Minibinder variants against a nucleoside triphosphate pyrophosphatase

The target is a nucleoside triphosphate pyrophosphatase from the bacterial candidate phyla.

Target sequence: MPKIILASQSKQRLNLVKTLNLPIEILPADIDEQAVLFFDQYDKAEKIALAKAQKVAETENDAIIIAADTFCYLQGKILEKPKTLDEAREMLHFQSGQKIEVLTGYAFLNTKTNLSKSGCEKILVEMRRLSEAEIERYVNTEPVLTWSAAFSPAYDSGMALIKNIKGNLTAFTHGLPIDLLVNFLEPVR

Starting binder sequence: MKYEEKKDLTPKEIEELLEKARELIKKAKGKSDEKLVRENIIDVLEYFKDQNEEIKELYEELKK

Modelled complex:
């Protein structure tokens, strides 16, 4: 059984991968994301995930490396972490009643066999129309400055902002398509 | 993106793409990630190479 490395500091990704009941080593990839050139938002997600996995692979010759990158995209904008509560309010107003894209790039590498699988899972998220009172309540009771797009579906209160989703479940909730990972691991289990 | 169609770059966007590509190549030279950066740039230029001769020329230069 090769060493399995999660190239991420994401608590949600770790919690998900732990459900596989395999020994997991955490080795965050330190890459310059601005050095990653891309041609669209889907390519960006995949290429950043690949860069993270390849960075860890430089020092690992018999490992399976798991990397990912997740961001929200709406109307030509990548929705980053808001820096102020006012920005969080503006982001939530911007998303209100919209279909947003949550994009999870993933990369799985087996450094011994050189087999790899990478791509981007697109999750279409239909947001409810949010009243001013609801936005104000959410911003004042949740750590909205700690989340890209000012909300998180990994927390119950963030799920309440959502009307509907279409796409890979764990790529949305945990930032990692666990079904694709399980398939990639099957030959070596 | 509404149709996942290949974007037609404006002249300004082409200029910016080429400038960023050349900067990234220069910045990565001699570093441990040079190969990865180079391969990434090649892939993006290949995607757009049919839209502009200078993009195609840089793509072919980096492939050598």
């Amino acid at each position: 059984m090769p060493k399995i490395i999660l190239a991420s500091q994401s608590k949600q990704r770790l919690n998900l991968v732990k459900t596989l009941n395999l020994p997991i080593e955490i080795l965050p990839a330190d890459i310059d994301e601005q050095a990653v050139l891309f041609f669209d938002q889907y390519d960006k997600a995949e290429k950043i995930a690949l860069a993270k996995a390849q960075k860890v692979a430089e020092t690992e010759n018999d490992a399976i490396i798991i990397a990912a990158d997740t961001f929200c995209y709406l109307q030509g904008k990548i929705l980053e972490k808001p820096k102020t509560l006012d920005e969080a309010r503006e982001m939530l107003h911007f998303q209100s009643g919209q279909k947003i894209e949550v994009l999870t790039g993933y990369a799985f590498l087996n450094t011994k066999t050189n087999l790899s699988k990478s791509g981007c899972e697109k999750i279409l998220v239909e947001m409810r129309r949010l009243s001013e009172a609801e936005i104000e309540r959410y911003v004042n009771t949740e750590p909205v400055l700690t989340w890209s797009a000012a909300f998180s579906p990994a927390y119950d209160s963030g799920m309440a902002l959502i009307k509907n989703i279409k796409g890979n479940l764990t790529a949305f909730t945990h930032g990692l398509p666990i079904d694709l990972l399980v398939n990639f691991l099957e030959p070596v289990r | 993106m509404k149709y996942e169609e290949k974007k037609d770059l404006t002249p300004k966007e082409i200029e910016e793409l080429l400038e960023k590509a050349r900067e990234l190549i220069k910045k990565a030279k001699g570093k441990s990630d040079e190969k990865l950066v180079r391969e990434n740039i090649i892939d993006v230029l290949e995607y757009f190479k049919d839209q502009n001769e200078e993009i195609k020329e840089l793509y072919e230069e980096l492939k050598k």

All structures and binding effects described here are computed predictions, and none has been measured.

Step 1 changes Asp43 to Asn in helix 2 of the starting binder, the first parent. The aspartate forms a salt bridge with target Lys47 but also lies near the target's own Asp43. Swapped into the parent, the change greatly boosts predicted binding. The pose shifts, Asn43 grazes target Lys47, Leu50 and Gln54, and binder Tyr47 gains a hydrogen bond to target Lys47. Relief from like-charge repulsion probably outweighs the lost salt bridge. This variant becomes the parent.

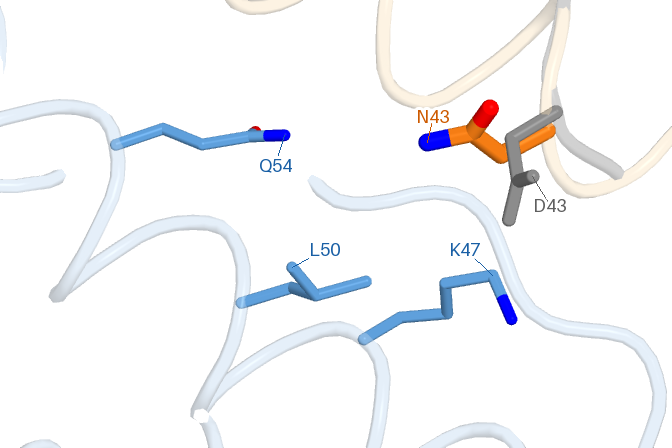
Asp43 to Asn, with the old side chain in gray, the new one in orange, and target Lys47, Leu50 and Gln54 in blue. Here and below, any dashes link polar atoms that lie close in one sampled model; the text goes by what most predictions agree on, which may be fewer bonds.

Step 2 changes Leu24 to Met in helix 1 and Leu36 to Ile in helix 2. Leu24 rests against target Ala35 and Leu37, and Leu36 against target Gln54 and Lys55. Grafting the pair onto the parent sharply loosens its modelled grip, and neither is kept. No reliable binding pose emerges. Both replacements are hydrophobic, so shape may matter at one or both sites.

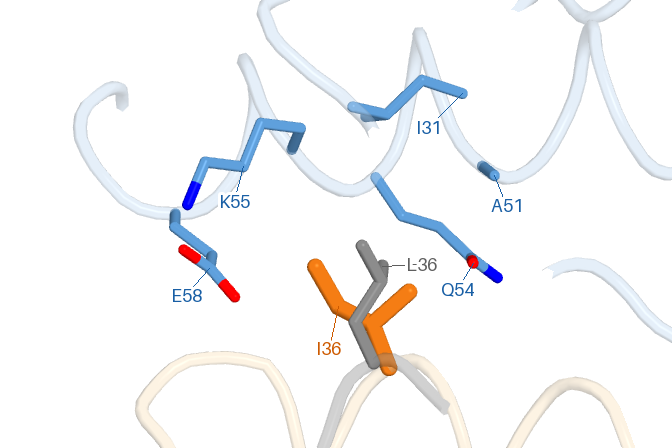
Leu36 to Ile beside target Ala51, Gln54, Lys55 and Glu58.

Step 3 changes Asn40 to Leu in helix 2. The asparagine lies against target Val36 and Leu37 and hydrogen-bonds to the Leu37 backbone. The binder with Leu40 is predicted to underperform the parent by a wide margin, so Asn40 stays. The variant cannot be placed with confidence. Leucine is similar in size but lacks the amide, which suggests that the hydrogen bond matters.

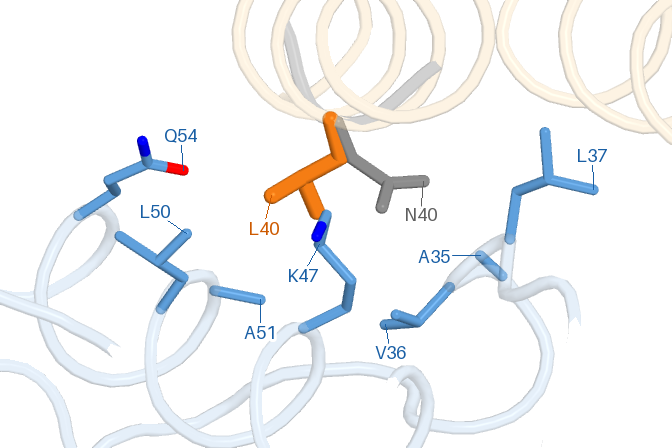
Asn40 to Leu near target Val36, Leu37 and Lys47.

Step 4 changes Tyr3 to Phe and Lys6 to Phe in the binder's N-terminal loop. Tyr3 contacts target Tyr42 and Cys120, while Lys6 has no consistent partner. Swapping in both is expected to leave a much weaker binder, and the parent stands. Phe3 only brushes Tyr42, and Phe6 finds no lasting contact. Losing the hydroxyl or losing a positive charge near an acidic stretch of the target could be responsible, but the two cannot be separated here.

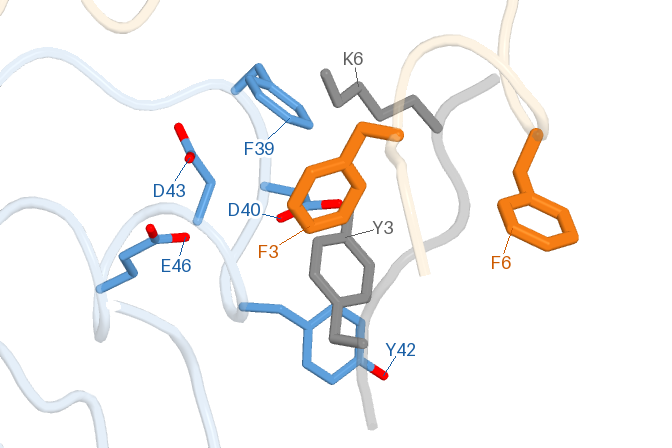
Tyr3 to Phe and Lys6 to Phe, with target Phe39, Asp40 and Tyr42.

Step 5 changes Leu36 to Lys, replacing the side chain that leans on Gln54 and Lys55 of the target's helix. Given this change, predicted binding drops steeply, and Leu36 is retained. The variant has no dependable pose. A positive charge beside target Lys55 is probably a poor substitute for a leucine that can nestle against the carbon portions of those polar side chains.

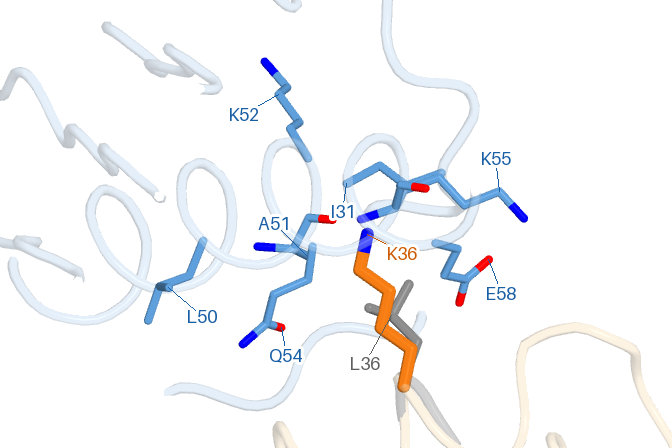
Leu36 to Lys among target Ala51, Gln54, Lys55 and Glu58.

Step 6 changes Asn40 to Ile, at the position that contacts target Val36 and bonds to the backbone of target Leu37. Placed in the parent, the change severely impairs computed binding and is dropped. No trustworthy pose is found. Like leucine, isoleucine has no side-chain group for that hydrogen bond, and its branch close to the backbone may also fit poorly.

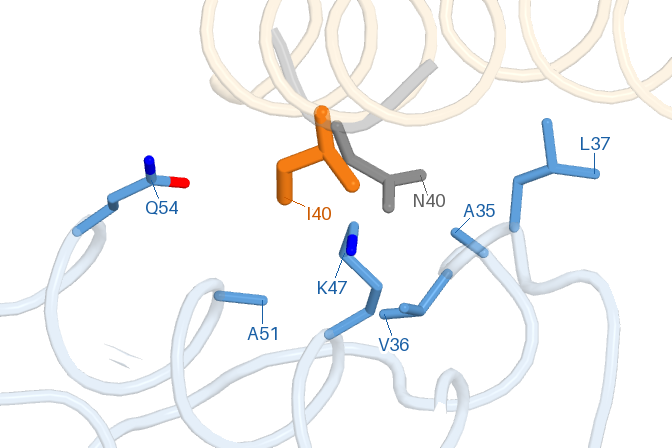
Asn40 to Ile facing target Ala35, Val36 and Leu37.

Step 7 changes Leu24 to Trp and Leu36 to Asn. The first leucine touches target Ala35 and Leu37, and the second target Gln54 and Lys55. Grafting these onto the parent greatly weakens its predicted hold, so both leucines stay. The binder's placement becomes uncertain. Tryptophan may crowd the target loop and asparagine offers less nonpolar surface, though either change could account for the loss.

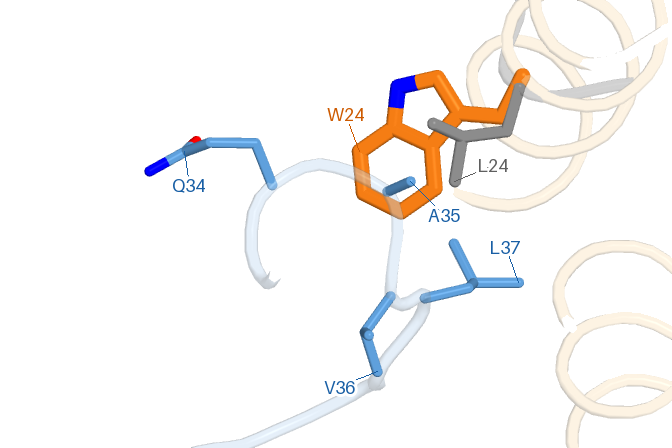
Leu24 to Trp next to target Gln34, Ala35, Val36 and Leu37.

Step 8 changes Glu39 to Lys in helix 2, where the glutamate only skims target Gln54. The binder with Lys39 is predicted to outbind the parent and takes its place. The lysine settles against Gln54, and binder Lys7 gains a salt bridge with target Asp40. These contacts may help, as may removing a negative charge near a target surface that carries several acidic residues.

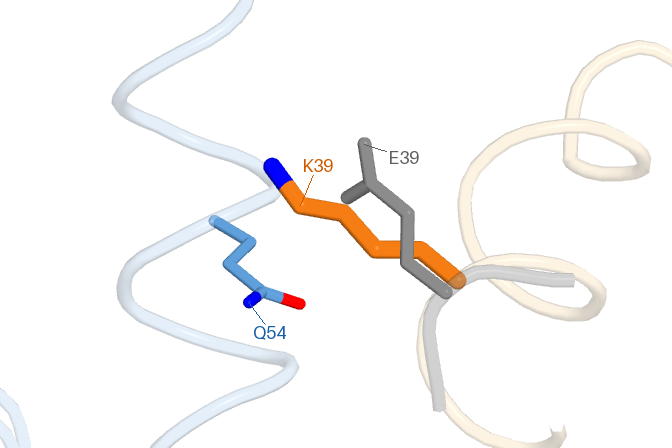
Glu39 to Lys beside target Gln54.

Step 9 changes Lys39 to Thr, shortening the side chain that now lies against target Gln54. Swapping in threonine is expected to leave about as good a binder, and the parent keeps Lys39. Thr39 makes only glancing contact with Gln54, and the salt bridge from binder Lys7 to target Asp40 disappears. The gain in step 8 therefore probably owes more to removing glutamate than to either contact.

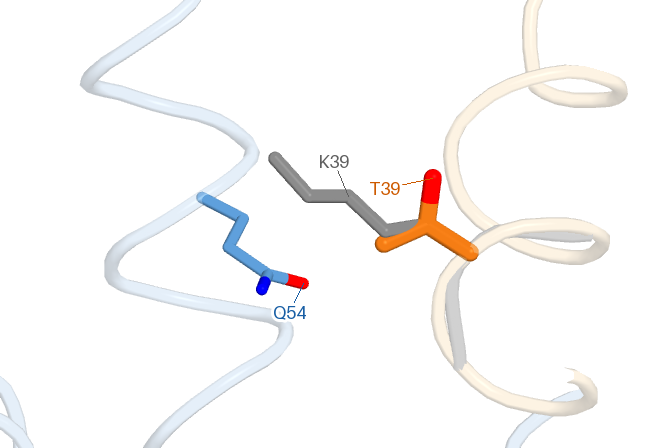
Lys39 to Thr beside target Gln54.

Step 10 changes Asp8 to Pro in the N-terminal loop and Asn43 to Ser in helix 2. Asp8 has no stable target contact, and Asn43 lightly touches target Lys47, Leu50 and Gln54. With both changes, modelled binding rises, and this variant becomes the parent. Pro8 also lacks a regular partner, and Ser43 just reaches Lys47. Binder Lys6 now meets target Phe39, and binder Val44 meets target Phe38, while binder Tyr3 loses its contacts with target Asp40 and Tyr42, and binder Lys7 its salt bridge. Proline removes another negative charge and may stiffen the loop, while the small serine may let helix 2 sit closer. Neither can be credited alone.

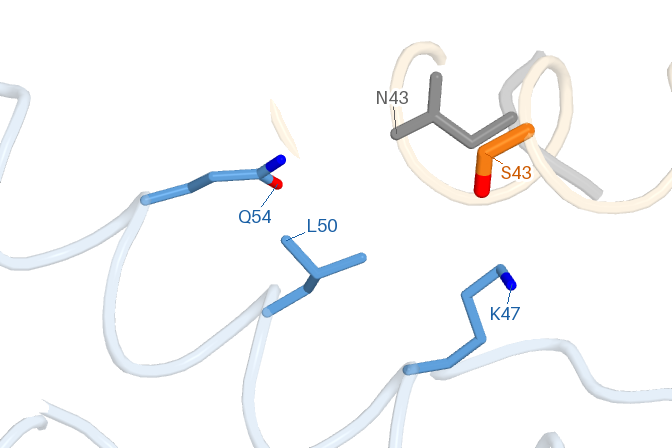
Asn43 to Ser with target Lys47, Leu50 and Gln54.

Step 11 changes Asp33 to Val in helix 2, at a position with no persistent target contact. Swapped into the parent, the change strongly impairs predicted binding and is not kept. The pose shifts, with Val33 against target Gln54, Ala57 and Glu58. Binder Lys31 forms a salt bridge with target Glu58, and binder Lys20 hydrogen-bonds to the backbone of target Gln34. Meanwhile, binder Lys6, Leu24 and Leu36 lose touch with target Phe39, Ala35 and Lys55, respectively. The new contacts apparently come at the cost of a better overall fit.

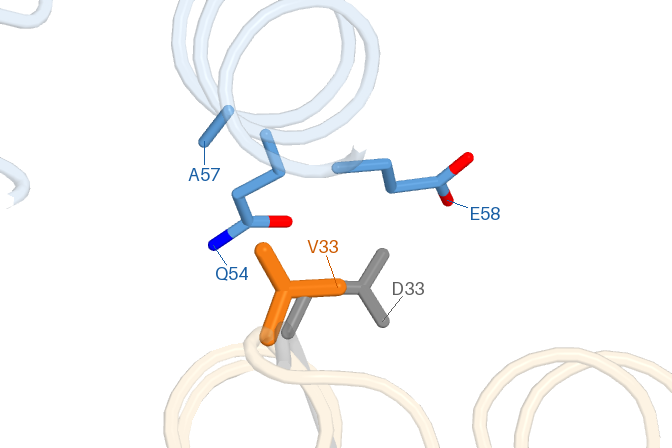
Asp33 to Val near target Gln54, Ala57 and Glu58.

Step 12 changes Lys20 to Ile in helix 1 and Leu36 to Tyr in helix 2. Lys20 flanks target Leu37, and Leu36 contacts target Gln54 and Lys55. Grafting both onto the parent loosens its computed grip drastically, and they are set aside. No convincing pose results. Tyrosine may be too bulky against the target helix, or isoleucine may lack lysine's flexible reach.

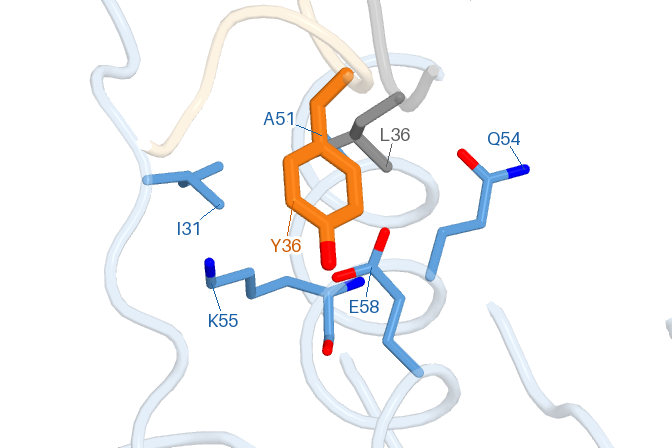
Leu36 to Tyr among target Ile31, Gln54, Lys55 and Glu58.

Step 13 changes Asn40 to Ile again, now in a parent carrying Pro8, Lys39 and Ser43. The asparagine still touches target Val36 and Leu37 and bonds to the latter's backbone. The binder with Ile40 falls far short of the parent in predicted binding, so Asn40 remains. Once more there is no reliable pose, suggesting that gains elsewhere cannot make up for this hydrogen bond.

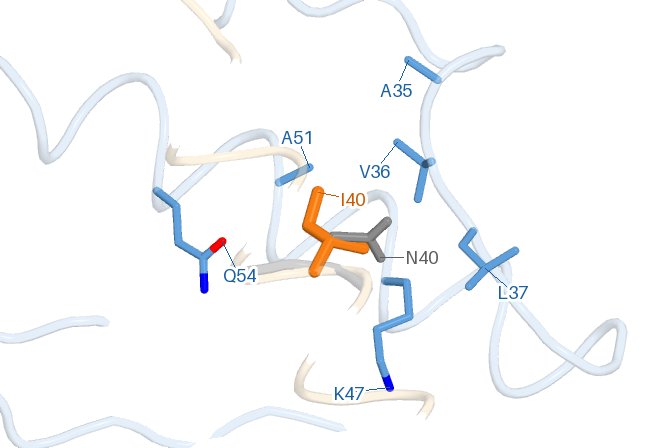
Asn40 to Ile with target Val36, Leu37 and Lys47.

Step 14 changes Ile41 to Leu and Val44 to Tyr, both in helix 2. Ile41 contacts target Leu37, and Val44 sits among target Leu37, Phe38 and Lys47. Swapping in the pair is predicted to leave a far weaker binder, and the parent is unchanged. The complex cannot be modelled with confidence. A tyrosine ring plausibly overfills the space around Val44, although Leu41 may contribute too.

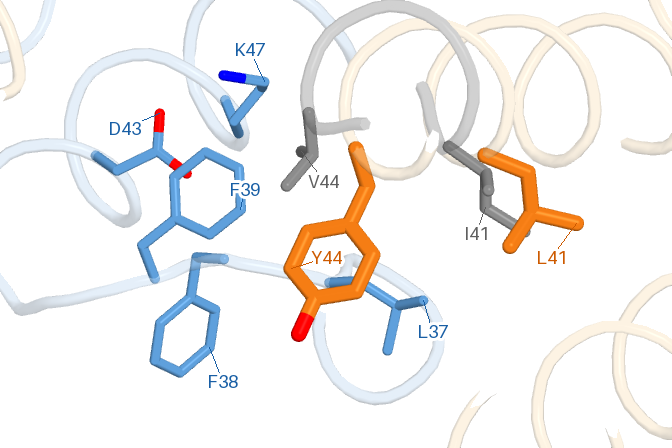
Ile41 to Leu and Val44 to Tyr, with target Leu37, Phe38, Phe39 and Lys47.

Step 15 combines Lys20 to Arg with Val44 to Tyr. Both original residues touch target Leu37, and Val44 also meets target Phe38 and Lys47. Given these changes, expected binding drops sharply, and neither is carried forward. The pose is again uncertain. Tyr44 is shared with step 14 and is the likelier cause, but it has not been tested alone.

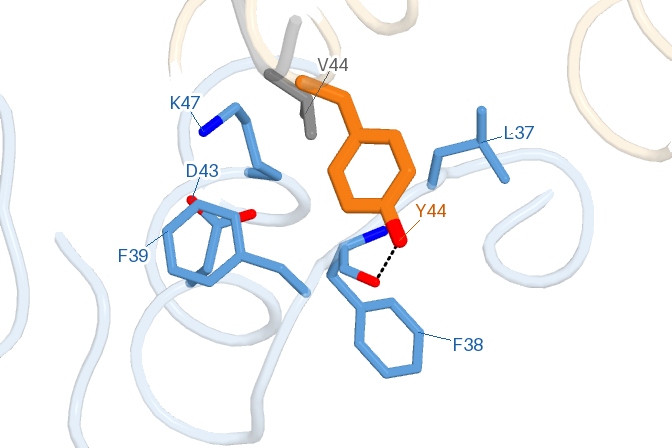
Val44 to Tyr near target Leu37, Phe38, Asp43 and Lys47.

Step 16 changes only Val44 to Ser, at the same site among target Leu37, Phe38 and Lys47. Introduced into the parent, the change greatly impairs modelled binding, so Val44 stays. No well-defined pose remains. Serine is small and polar and probably leaves this largely nonpolar space underfilled. Together with the tyrosine variants, this points to a need for a compact hydrophobic residue.

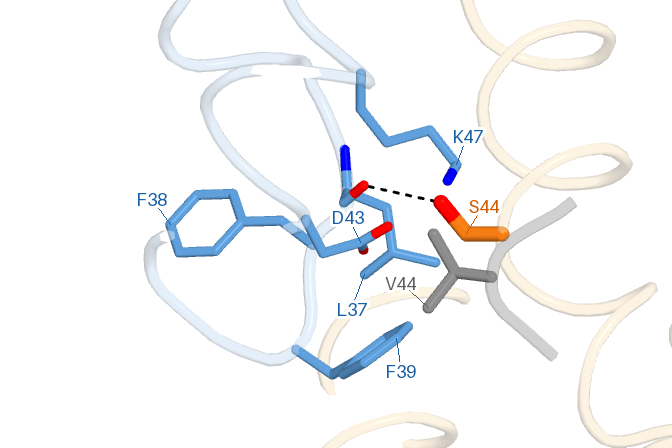
Val44 to Ser near target Leu37, Phe38 and Lys47.

Step 17 changes Lys2 to Glu in the N-terminal loop, where the lysine hydrogen-bonds to Ser118 on a target strand. Grafting it onto the parent leaves the predicted grip about the same, and Lys2 is retained. Glu2 has no regular contact with the target, so the bond to Ser118 seems to contribute little, as is common for exposed bonds from flexible chain ends.

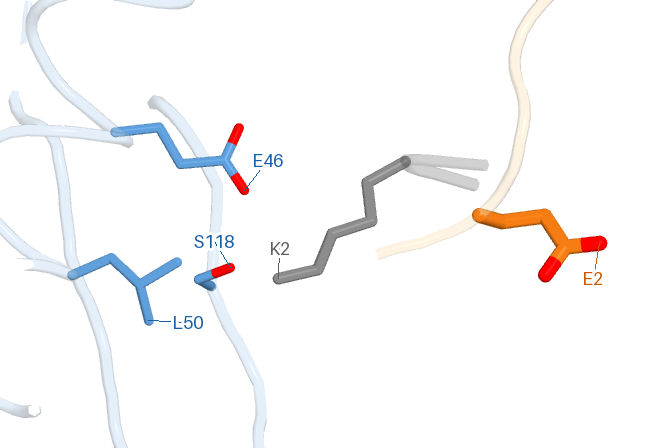
Lys2 to Glu with target Glu46, Leu50 and Ser118.

Step 18 changes Asn40 to Asp and Phe48 to Trp in helix 2. Asn40 contacts target Val36 and Leu37, including the backbone hydrogen bond, and Phe48 rests on target Phe39. The binder with both is predicted to underperform the parent heavily and is not adopted. It has no dependable placement. Aspartate keeps asparagine's shape but trades a hydrogen-bond donor for a negative charge, while tryptophan may be too large beside Phe39. Their separate effects are unknown.

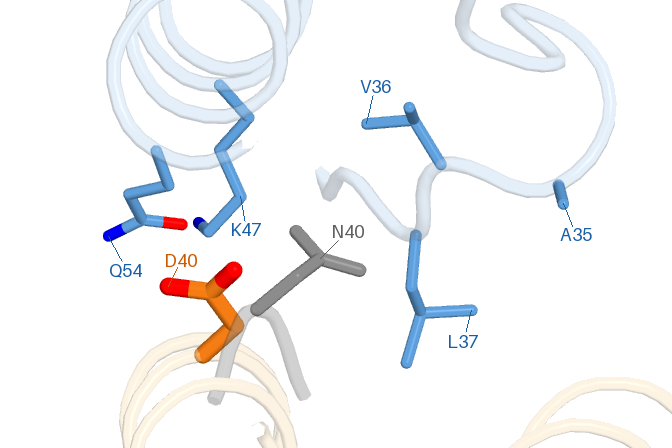
Asn40 to Asp facing target Ala35, Val36, Leu37 and Lys47.

The best-ranked design is the one from step 10, which is predicted to bind far better than the start. It differs from the start by Asp8 to Pro, Glu39 to Lys and Asp43 to Ser.

Final binder sequence: MKYEEKKPLTPKEIEELLEKARELIKKAKGKSDEKLVRKNIISVLEYFKDQNEEIKELYEELKK

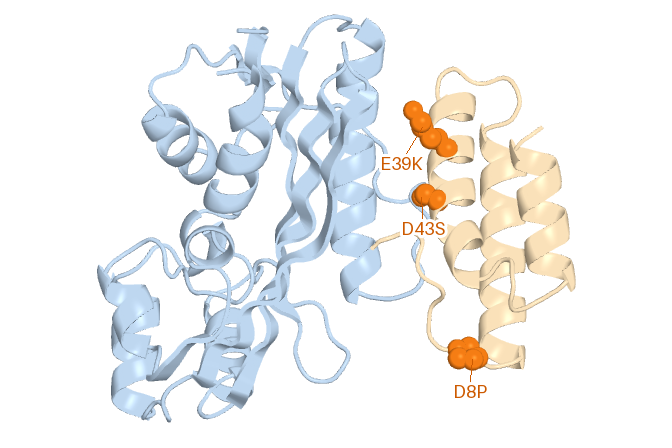
The whole final complex, with the target in pale blue, the binder in pale orange, and the side chains that differ from the start as orange spheres.

The predictions favor a binder that surrounds target Leu37 with nonpolar surface, supplied here by Leu17, Lys20 and Leu24 on helix 1 and Ile41 and Val44 on helix 2. Beside this cluster, they favor asparagine at binder position 40 to bond with the target backbone. Position 44 appears to need a compact hydrophobic side chain such as valine, and position 36 does best with leucine against target Gln54 and Lys55. The aromatic binder residues Tyr47 and Phe48 cover target Phe39, with Tyr47 also bonding to target Lys47, although neither is varied alone.

Around that core, the predictions favor a small neutral residue at binder position 43 and lysine or threonine over glutamate at position 39, while position 2 tolerates either charge. They argue against acidic side chains at 39 and 43, hydrophobic replacements for Asn40, lysine at 36, a polar or probably a bulky residue at 44, and valine at 33, which adds contacts but shifts the binder to a less favorable pose.